Antibody swaps at a strand site on YqfC

A phenylalanine stands out on one strand of this site, offering a binder both its ring and its backbone, with a glutamine and a lysine on either side. The target is sporulation protein YqfC from an unclassified Candidatus Arthromitus, possibly just one domain of it, and the binder is an antibody Fv. The structures and binding changes described here are a model's predictions, not experimental observations.

Target sequence: MGKFIDDIKDVMVNKLDIPREIVKNSYKVIIDGDEFITIENHKGILKFQSDEIILRVDGGNFIIKGSKFVIVYISGKTIKLMGNIRGVNYDQL

Starting Fv: VH: QVQLVQSGAEVKKPGSSVKVSCKASGGSFRNYAISWVRQAPGQGLEWMGRIIPIYGIANYAQKFQGRVTITADKSTSTAYMELSSLRSEDTAVYYCARASFLSPDINFPADYWGQGTLVTVSS VL: DIQMTQSPSSVSASVGDRVTITCRASQGVDEWLAWYQQTPGKAPKLLIYAAYLRDSGVPSRFSGSGSGTDFTLTISSLQPEDFATYYCQQYYKLPLTFGPGTKVDIK

Here is the predicted structure of the unmutated complex.
């Protein structure tokens, strides 16, 4: 699931003939099934609860809702979570 | 749903020690930070220290280093704060508070608070 | 340690008034700033975290802003239950220091 979403973004950028420096989508979200989610290039962890995680990303907040969330790892600007993913949302600032 | 219930008020003499308990219910305990914050009468909030129960690691504000010991019992979901060599200026309400924990270098605000425990230090 | 200050120390206001409280850190804390409300005789309650995010169940009349060293809490239309003392707290690094508080009293 996460790879599929990333592939769609890449195709849309290339088809629109947009210079890469104009596309401000600097973060990447990888969803593996409904159990794992990885966020690359986030700008901070705003909330971390077992049912809701909020990350600062470029241009807004990325919200992950579900249950039983635990950290798999944190490294630099990358966080990987495991849990029951119910939904994701992006709130533009 | 998460509830932090503290032990009752205490009256202590200068030079003695006090140990306040904080029992968590209705949520996970061991994977959180438990902080202790005090408030003298008519004064503001003062952070004393915290414990990460799953690791048993505690951190203290420099002001209290050497006088405060913060511990936790994971089997009973209870944290403890012991303050020694009590003085009259230690008269305060002592709160426990819960915050998320991810790693030692990432902090979160306190999302649930105990009811407070009044400790009075007088002769 | 990071010192926190607040202004004003107290304010008298009426129901329906707009109230603005400021908080300043002695060094940069990014957005790692929380606001707490404390009514007399009660424990503090988290209102705002990450400078601008409302905690669950907090009314929309409470809003936060700022980053770095300067932060603001605004109550857009004061209600009877909002007469309390408000504390900011940095959680950028240990020890997690609080501001001295701002008391909002009925006029």
């Amino acid at each position: 699931m996460g790879k599929f979403i990333d592939d769609i973004k890449d195709v849309m950028v290339n088809k629109l003939d947009i210079p890469r420096e104009i596309v401000k989508n600097s973060y990447k979200v990888i969803i593996d099934g409904d159990e794992f989610i990885t966020i690359e290039n986030h700008k901070g962890i705003l909330k971390f609860q077992s049912d809701e995680i909020i990350l600062r990303v470029d241009g807004g907040n990325f919200i992950i809702k579900g249950s039983k969330f635990v950290i798999v790892y944190i490294s630099g600007k990358t966080i990987k979570l495991m849990g029951n993913i119910r939904g994701v949302n992006y709130d533009q600032l | 749903q998460v509830q932090l219930v503290q032990s009752g008020a205490e009256v202590k003499k200068p030079g003695s020690s006090v140990k306040v308990s904080c029992k968590a219910s209705g949520g996970s305990f061991r994977n959180y930070a438990i902080s202790w914050v005090r408030q003298a009468p008519g004064q503001g909030l003062e952070w004393m220290g915290r414990i990460i129960p799953i690791y048993g690691i505690a951190n203290y504000a420099q002001k209290f280093q050497g006088r405060v010991t913060i511990t936790a019992d994971k089997s009973t979901s209870t944290a403890y704060m012991e303050l020694s060599s009590l003085r009259s200026e230690d008269t305060a309400v002592y709160y426990c508070a819960r915050a998320s924990f991810l790693s030692p270098d990432i902090n979160f605000p306190a999302d649930y608070w105990g009811q407070g425990t009044l400790v009075t230090v007088s002769s | 340690d990071i010192q926190m200050t607040q202004s004003p120390s107290s304010v008298s206001a009426s129901v329906g008034d707009r109230v603005t409280i400021t908080c300043r850190a002695s060094q940069g804390v990014d957005e790692w700033l929380a606001w707490y409300q404390q009514t007399p005789g009660k424990a503090p309650k988290l209102l705002i975290y990450a400078a601008y995010l409302r905690d669950s169940g907090v009314p929309s009349r409470f809003s936060g802003s700022g980053s770095g060293t300067d932060f603001t809490l605004t109550i857009s239309s004061l209600q009877p239950e909002d007469f309390a003392t408000y504390y900011c707290q940095q959680y950028y690094k240990l020890p997690l220091t609080f501001g001295p508080g701002t008391k909002v009293d009925i006029k």

Binder residues are marked HC (heavy chain) or LC (light chain) and numbered sequentially along each chain, not by an antibody scheme. Unmarked residues belong to the target. At the outset, CDR-H3 covers Phe48, Gln49 and the nearby Ile45, Ile71 and Ile74, while the light chain meets Leu46, Lys47, Arg56, Asn61 and Leu93. Each mutant is compared with the parent, meaning the best design up to that point.

1. HC Ser100Asn replaces a CDR-H3 serine that hydrogen-bonds to Gln49 and the backbone of Phe48. Predicted affinity decreases. The model cannot place the mutant reliably, so its contacts are unknown. Asparagine can also hydrogen-bond, but it may be too long to reproduce the serine's geometry against the strand.

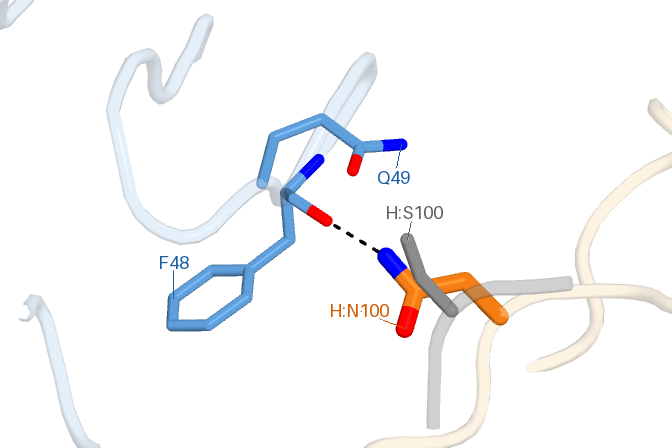
HC Ser100Asn beside Phe48 and Gln49, with the old side chain in gray, the new one in orange and target residues in blue. Only one of the repeated predictions is pictured each time, with dashes for its possible hydrogen bonds; the discussion ignores those that don't recur across predictions.

2. LC Tyr49Leu changes a framework residue that rests against Lys47. Predicted affinity is about the same, and the parent stays. Leucine keeps that contact, while LC Leu53 reaches Ile54, LC Asp55 forms a salt bridge with Lys47 and LC Ser56 hydrogen-bonds to the same lysine. These additions bring no net benefit, but the ring appears dispensable.

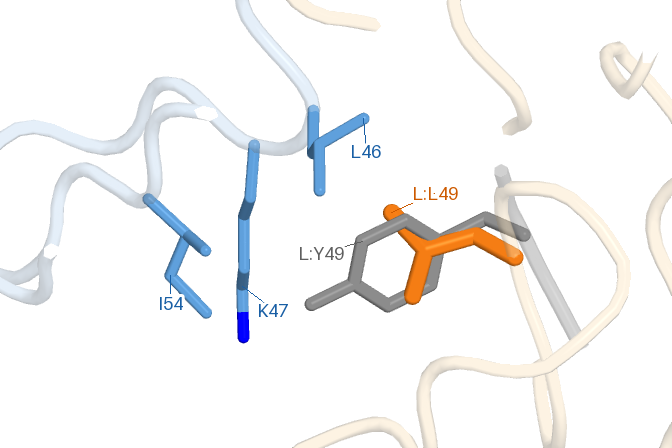
LC Tyr49Leu with target Leu46, Lys47 and Ile54.

3. HC Phe101Met alters a CDR-H3 residue that only grazes Phe48. The modelled interaction gets weaker. No dependable pose emerges, and so slight an original contact hardly explains the loss. Perhaps the ring supports the loop in a way that flexible methionine cannot.

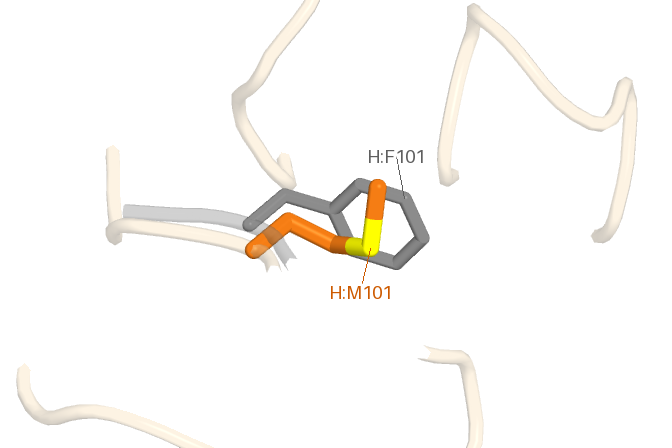
HC Phe101Met, with no target residue near enough to draw.

4. LC Leu96Phe sits in CDR-L3, where the leucine has no consistent contact with the target. The mutant ranks better and becomes the parent. Phenylalanine makes no lasting contact either, so the interface offers no explanation. This part of CDR-L3 commonly meets the heavy chain, and a larger side chain might steady the pairing.

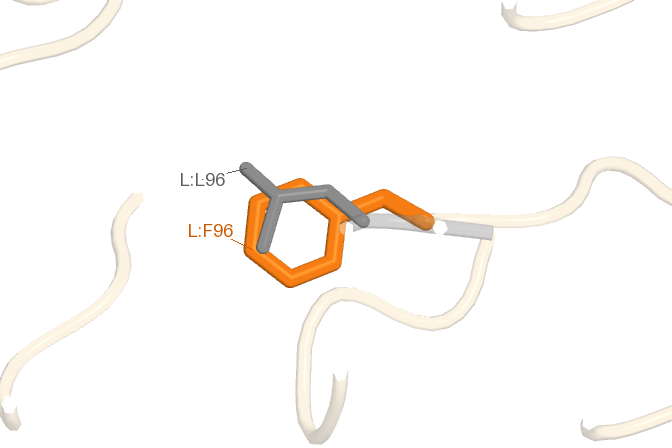
LC Leu96Phe, with no target residue within drawing range.

5. HC Asp111Val removes a CDR-H3 carboxylate that hydrogen-bonds to Gln49. Predicted affinity is much lower. The mutant's position on the target is uncertain, but valine's side chain cannot accept a hydrogen bond. Losing that partner for Gln49 probably matters, and the base of the loop may suffer too.

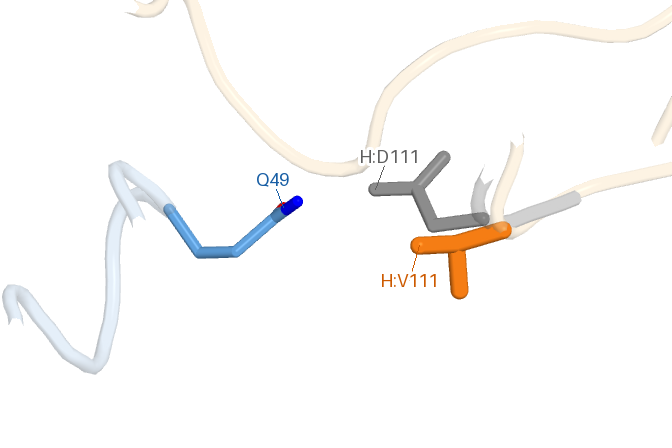
HC Asp111Val laid onto the parent's pose, next to Gln49.

6. HC Ile106Ala trims a CDR-H3 side chain that brushes Ile45 and Ile74. The swap is expected to reduce affinity. The model settles on no trustworthy arrangement. Even a marginal isoleucine may help shield this hydrophobic patch or shape the loop, which a methyl group would do poorly.

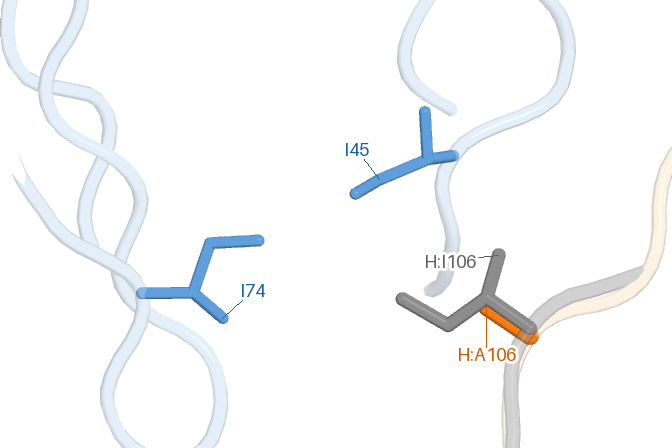
HC Ile106Ala near target Ile45 and Ile74.

7. HC Phe108Ile exchanges a CDR-H3 ring that lies across Ile45, Leu46, Lys47 and Phe48. The modelled interaction gets much weaker. With no convincing pose, there are no new contacts to read. Isoleucine is also hydrophobic, so the likely shortfall is in size and shape: a broad, flat ring can span this stretch as a short branched chain cannot.

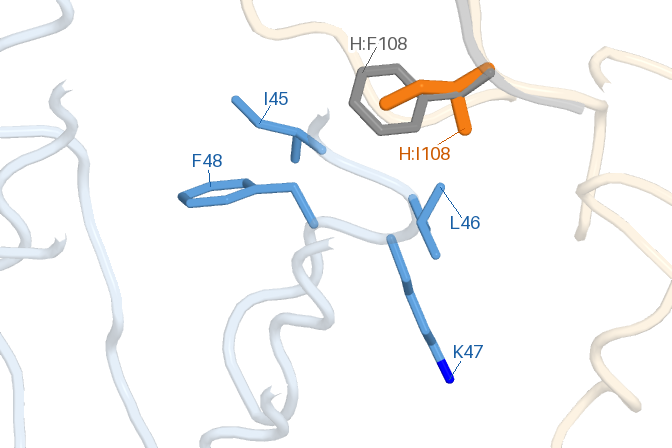
HC Phe108Ile superimposed on the parent's pose, with Ile45, Leu46, Lys47 and Phe48.

8. HC Leu102Arg changes the CDR-H3 leucine nestled among Ile45, Phe48, Ile71 and Ile74. Predicted affinity decreases sharply. The complex can no longer be modelled with confidence. A long, charged side chain would be costly to bury among these nonpolar residues, which probably accounts for the drop.

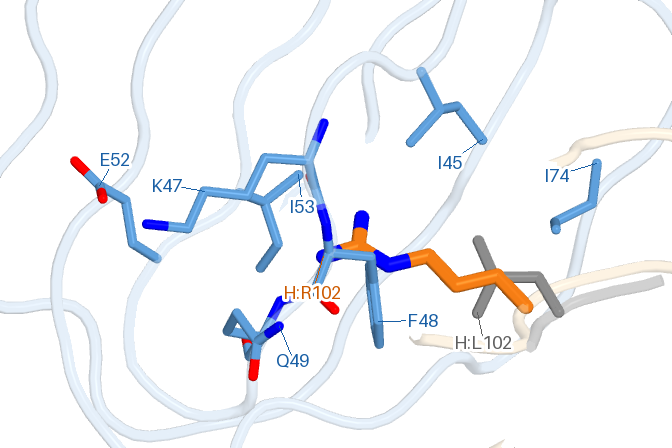
HC Leu102Arg overlaid on the parent's pose, with surrounding target residues including Ile45, Phe48 and Ile74.

9. HC Leu102Val puts a shorter side chain against the same Ile45, Phe48, Ile71 and Ile74. Predicted affinity increases, and the swap is carried forward. Valine holds Phe48 and Ile71 but lets go of Ile45 and Ile74 in this model, and LC Ala50 loses touch with Leu46. More contact therefore cannot be the reason. A compact, β-branched residue may sit more comfortably or stiffen the loop while keeping the patch nonpolar.

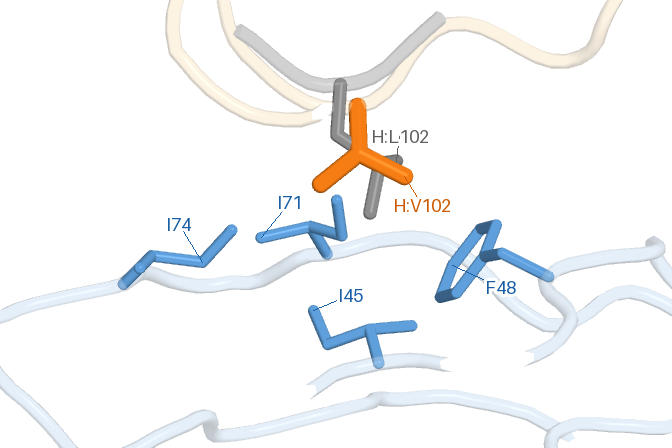
HC Leu102Val among Ile45, Phe48, Ile71 and Ile74.

10. LC Tyr52Trp enlarges a CDR-L2 residue that hydrogen-bonds to Arg56 and Asn61 and also leans on the arginine. The mutant ranks worse. Tryptophan lies against Leu93 and makes neither hydrogen bond. The extra ring surface apparently does not compensate for the missing hydroxyl.

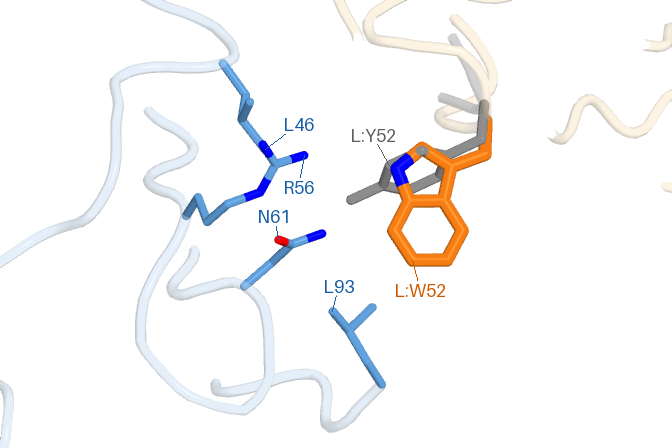
LC Tyr52Trp with target Leu46, Arg56, Asn61 and Leu93.

11. HC Ser100Tyr puts an aromatic side chain where serine bonds to Gln49 and the Phe48 backbone. The swap is expected to reduce affinity greatly. No reliable binding mode is found. Tyrosine has a hydroxyl, but carries it much farther out, and the larger penalty than with asparagine suggests that space here is tight.

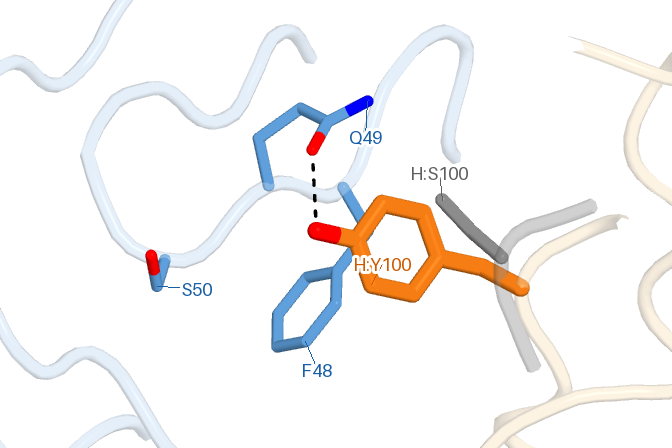
HC Ser100Tyr beside target Phe48, Gln49 and Ser50.

12. LC Tyr52Phe deletes just the hydroxyl from the tyrosine bonded to Arg56 and Asn61. Predicted affinity is lower. The ring still meets Arg56, but the hydrogen bonds are gone. Together with the tryptophan mutant, this points to the hydroxyl as an important part of what tyrosine contributes.

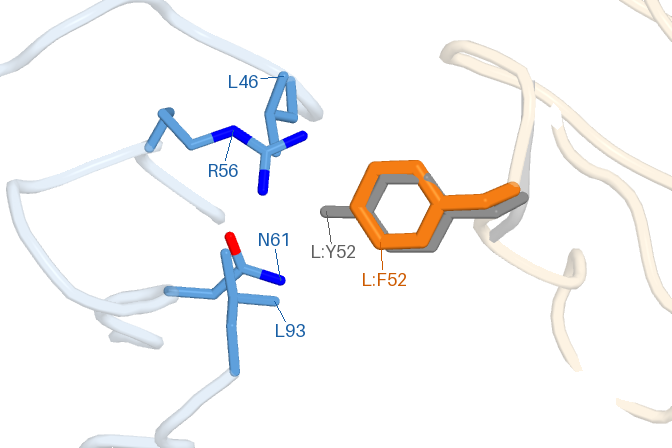
LC Tyr52Phe near Leu46, Arg56, Asn61 and Leu93.

13. LC Glu31Val replaces a CDR-L1 glutamate that formed a salt bridge with Arg56 in the starting design but only skims it in the current parent. The modelled interaction gets stronger, making this the new parent. Valine rests against Arg56, and the neighbouring LC Asp30 takes up the salt bridge. LC Trp32 also gains Ile45, and LC Ala50 recovers Leu46. The arginine seems well served by a nonpolar neighbour for its stem and a separate acid for its charge.

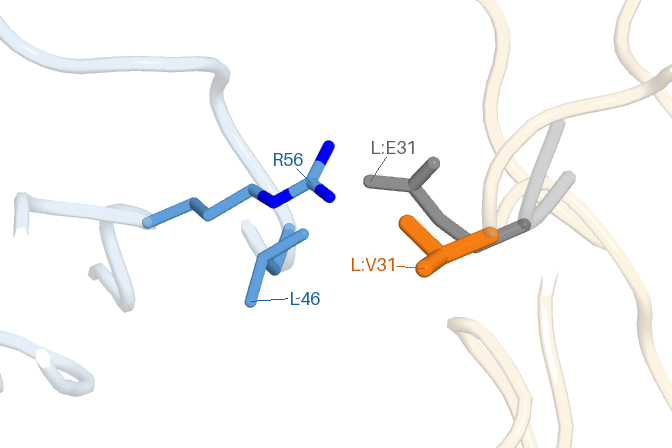
LC Glu31Val with target Leu46 and Arg56.

14. HC Ser100Pro substitutes a rigid ring for the serine that hydrogen-bonds to Gln49 and the Phe48 main chain. Predicted affinity decreases. Proline makes only glancing contact with those residues; HC Ile106 gains Ile45, while LC Tyr52 no longer rests on Asn61. Proline has neither a hydroxyl nor a backbone NH, so modest size is probably not enough without the hydrogen bonds.

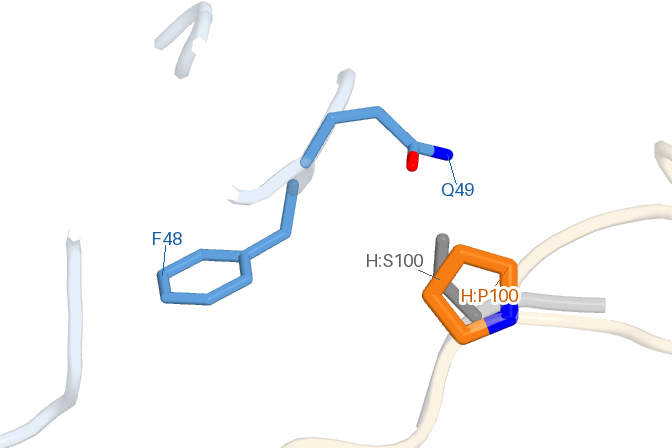
HC Ser100Pro next to Phe48 and Gln49.

15. LC Asp30Glu lengthens, by one methylene, the CDR-L1 acid paired with Arg56. The mutant ranks much worse. Glutamate finds no stable contact with the target, and LC Val31 also comes away from Arg56. Since the charge is unchanged, the salt bridge appears to depend on exactly where the carboxylate sits.

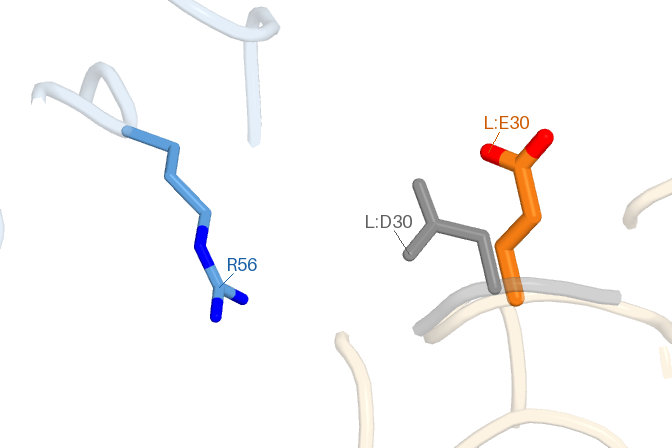
LC Asp30Glu with target Arg56.

16. LC Tyr49Trp widens the framework ring, which in this parent touches both Leu46 and Lys47. Predicted affinity is far lower. The model yields no pose worth interpreting. Leucine was tolerated here in an earlier parent, so the likely problem is that the indole is too bulky for the space.

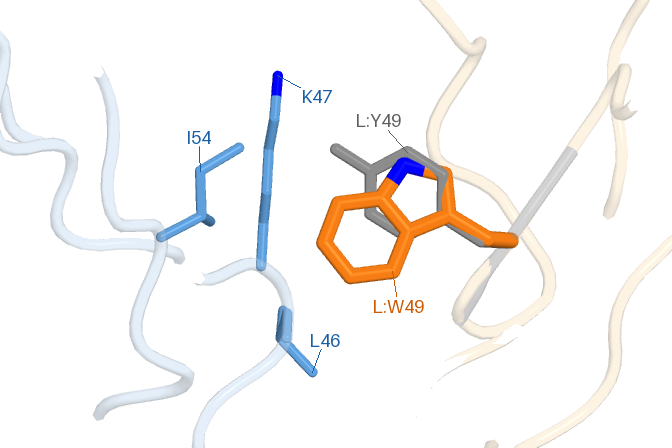
LC Tyr49Trp near Leu46, Lys47 and Ile54.

17. LC Leu53Phe changes a CDR-L2 leucine seated against Leu46 and Ile54. The modelled interaction gets considerably weaker. Phenylalanine keeps those contacts and adds Asn61, and HC Ile106 picks up Ile45. However, LC Tyr52 loses its hydrogen bond to Asn61 and its packing against Asn61 and Leu93. The larger ring probably crowds out a more valuable neighbour.

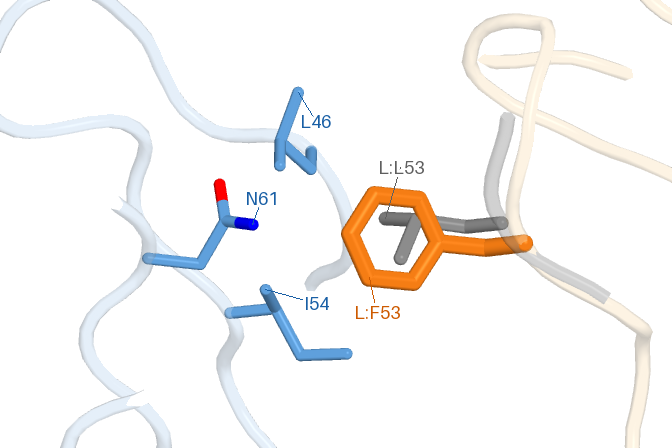
LC Leu53Phe with target Leu46, Ile54 and Asn61.

The best design is mutant 13, which carries HC Leu102Val + LC Glu31Val + LC Leu96Phe. Its predicted affinity is much higher than that of the starting Fv, though the modelled interface is only moderately certain.

Final Fv: VH: QVQLVQSGAEVKKPGSSVKVSCKASGGSFRNYAISWVRQAPGQGLEWMGRIIPIYGIANYAQKFQGRVTITADKSTSTAYMELSSLRSEDTAVYYCARASFVSPDINFPADYWGQGTLVTVSS VL: DIQMTQSPSSVSASVGDRVTITCRASQGVDVWLAWYQQTPGKAPKLLIYAAYLRDSGVPSRFSGSGSGTDFTLTISSLQPEDFATYYCQQYYKLPFTFGPGTKVDIK

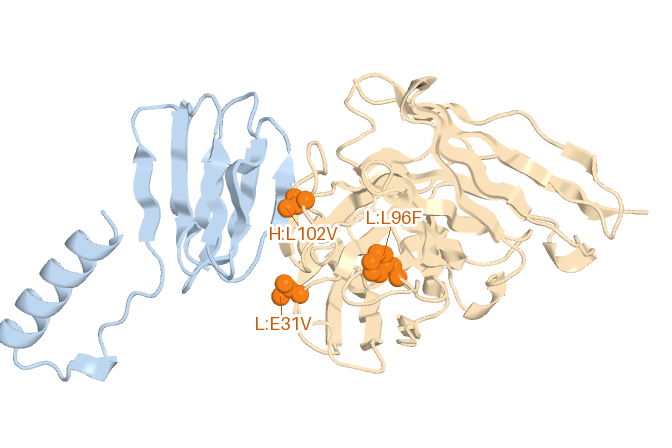
The whole final complex, with the target in pale blue, the binder in pale orange and the side chains that differ from the start as orange spheres.

On the heavy chain, the predictions favor a broad aromatic ring at HC Phe108 across Ile45 to Phe48, and a compact hydrophobe at HC Val102, which in the final model meets Phe48, Ile71 and Ile74. They also favor short hydrogen-bonding side chains: HC Ser100 for the Phe48 backbone and Gln49, and HC Asp111 for Gln49. HC Phe101 and HC Ile106 seem worth keeping despite their light contacts.

On the light chain, they favor meeting Arg56 with the short acid LC Asp30 and the nonpolar LC Val31, and offering Asn61 the hydroxyl of LC Tyr52. LC Trp32, LC Tyr49, LC Ala50 and LC Leu53 supply the hydrophobic cover for Leu46, while LC Phe96 appears to help indirectly. The predictions argue against charge in the Phe48 patch, extra bulk at HC 100, LC 49 or LC 53, a longer acid at LC 30, and giving up the hydrogen bonds to Gln49 and Asn61.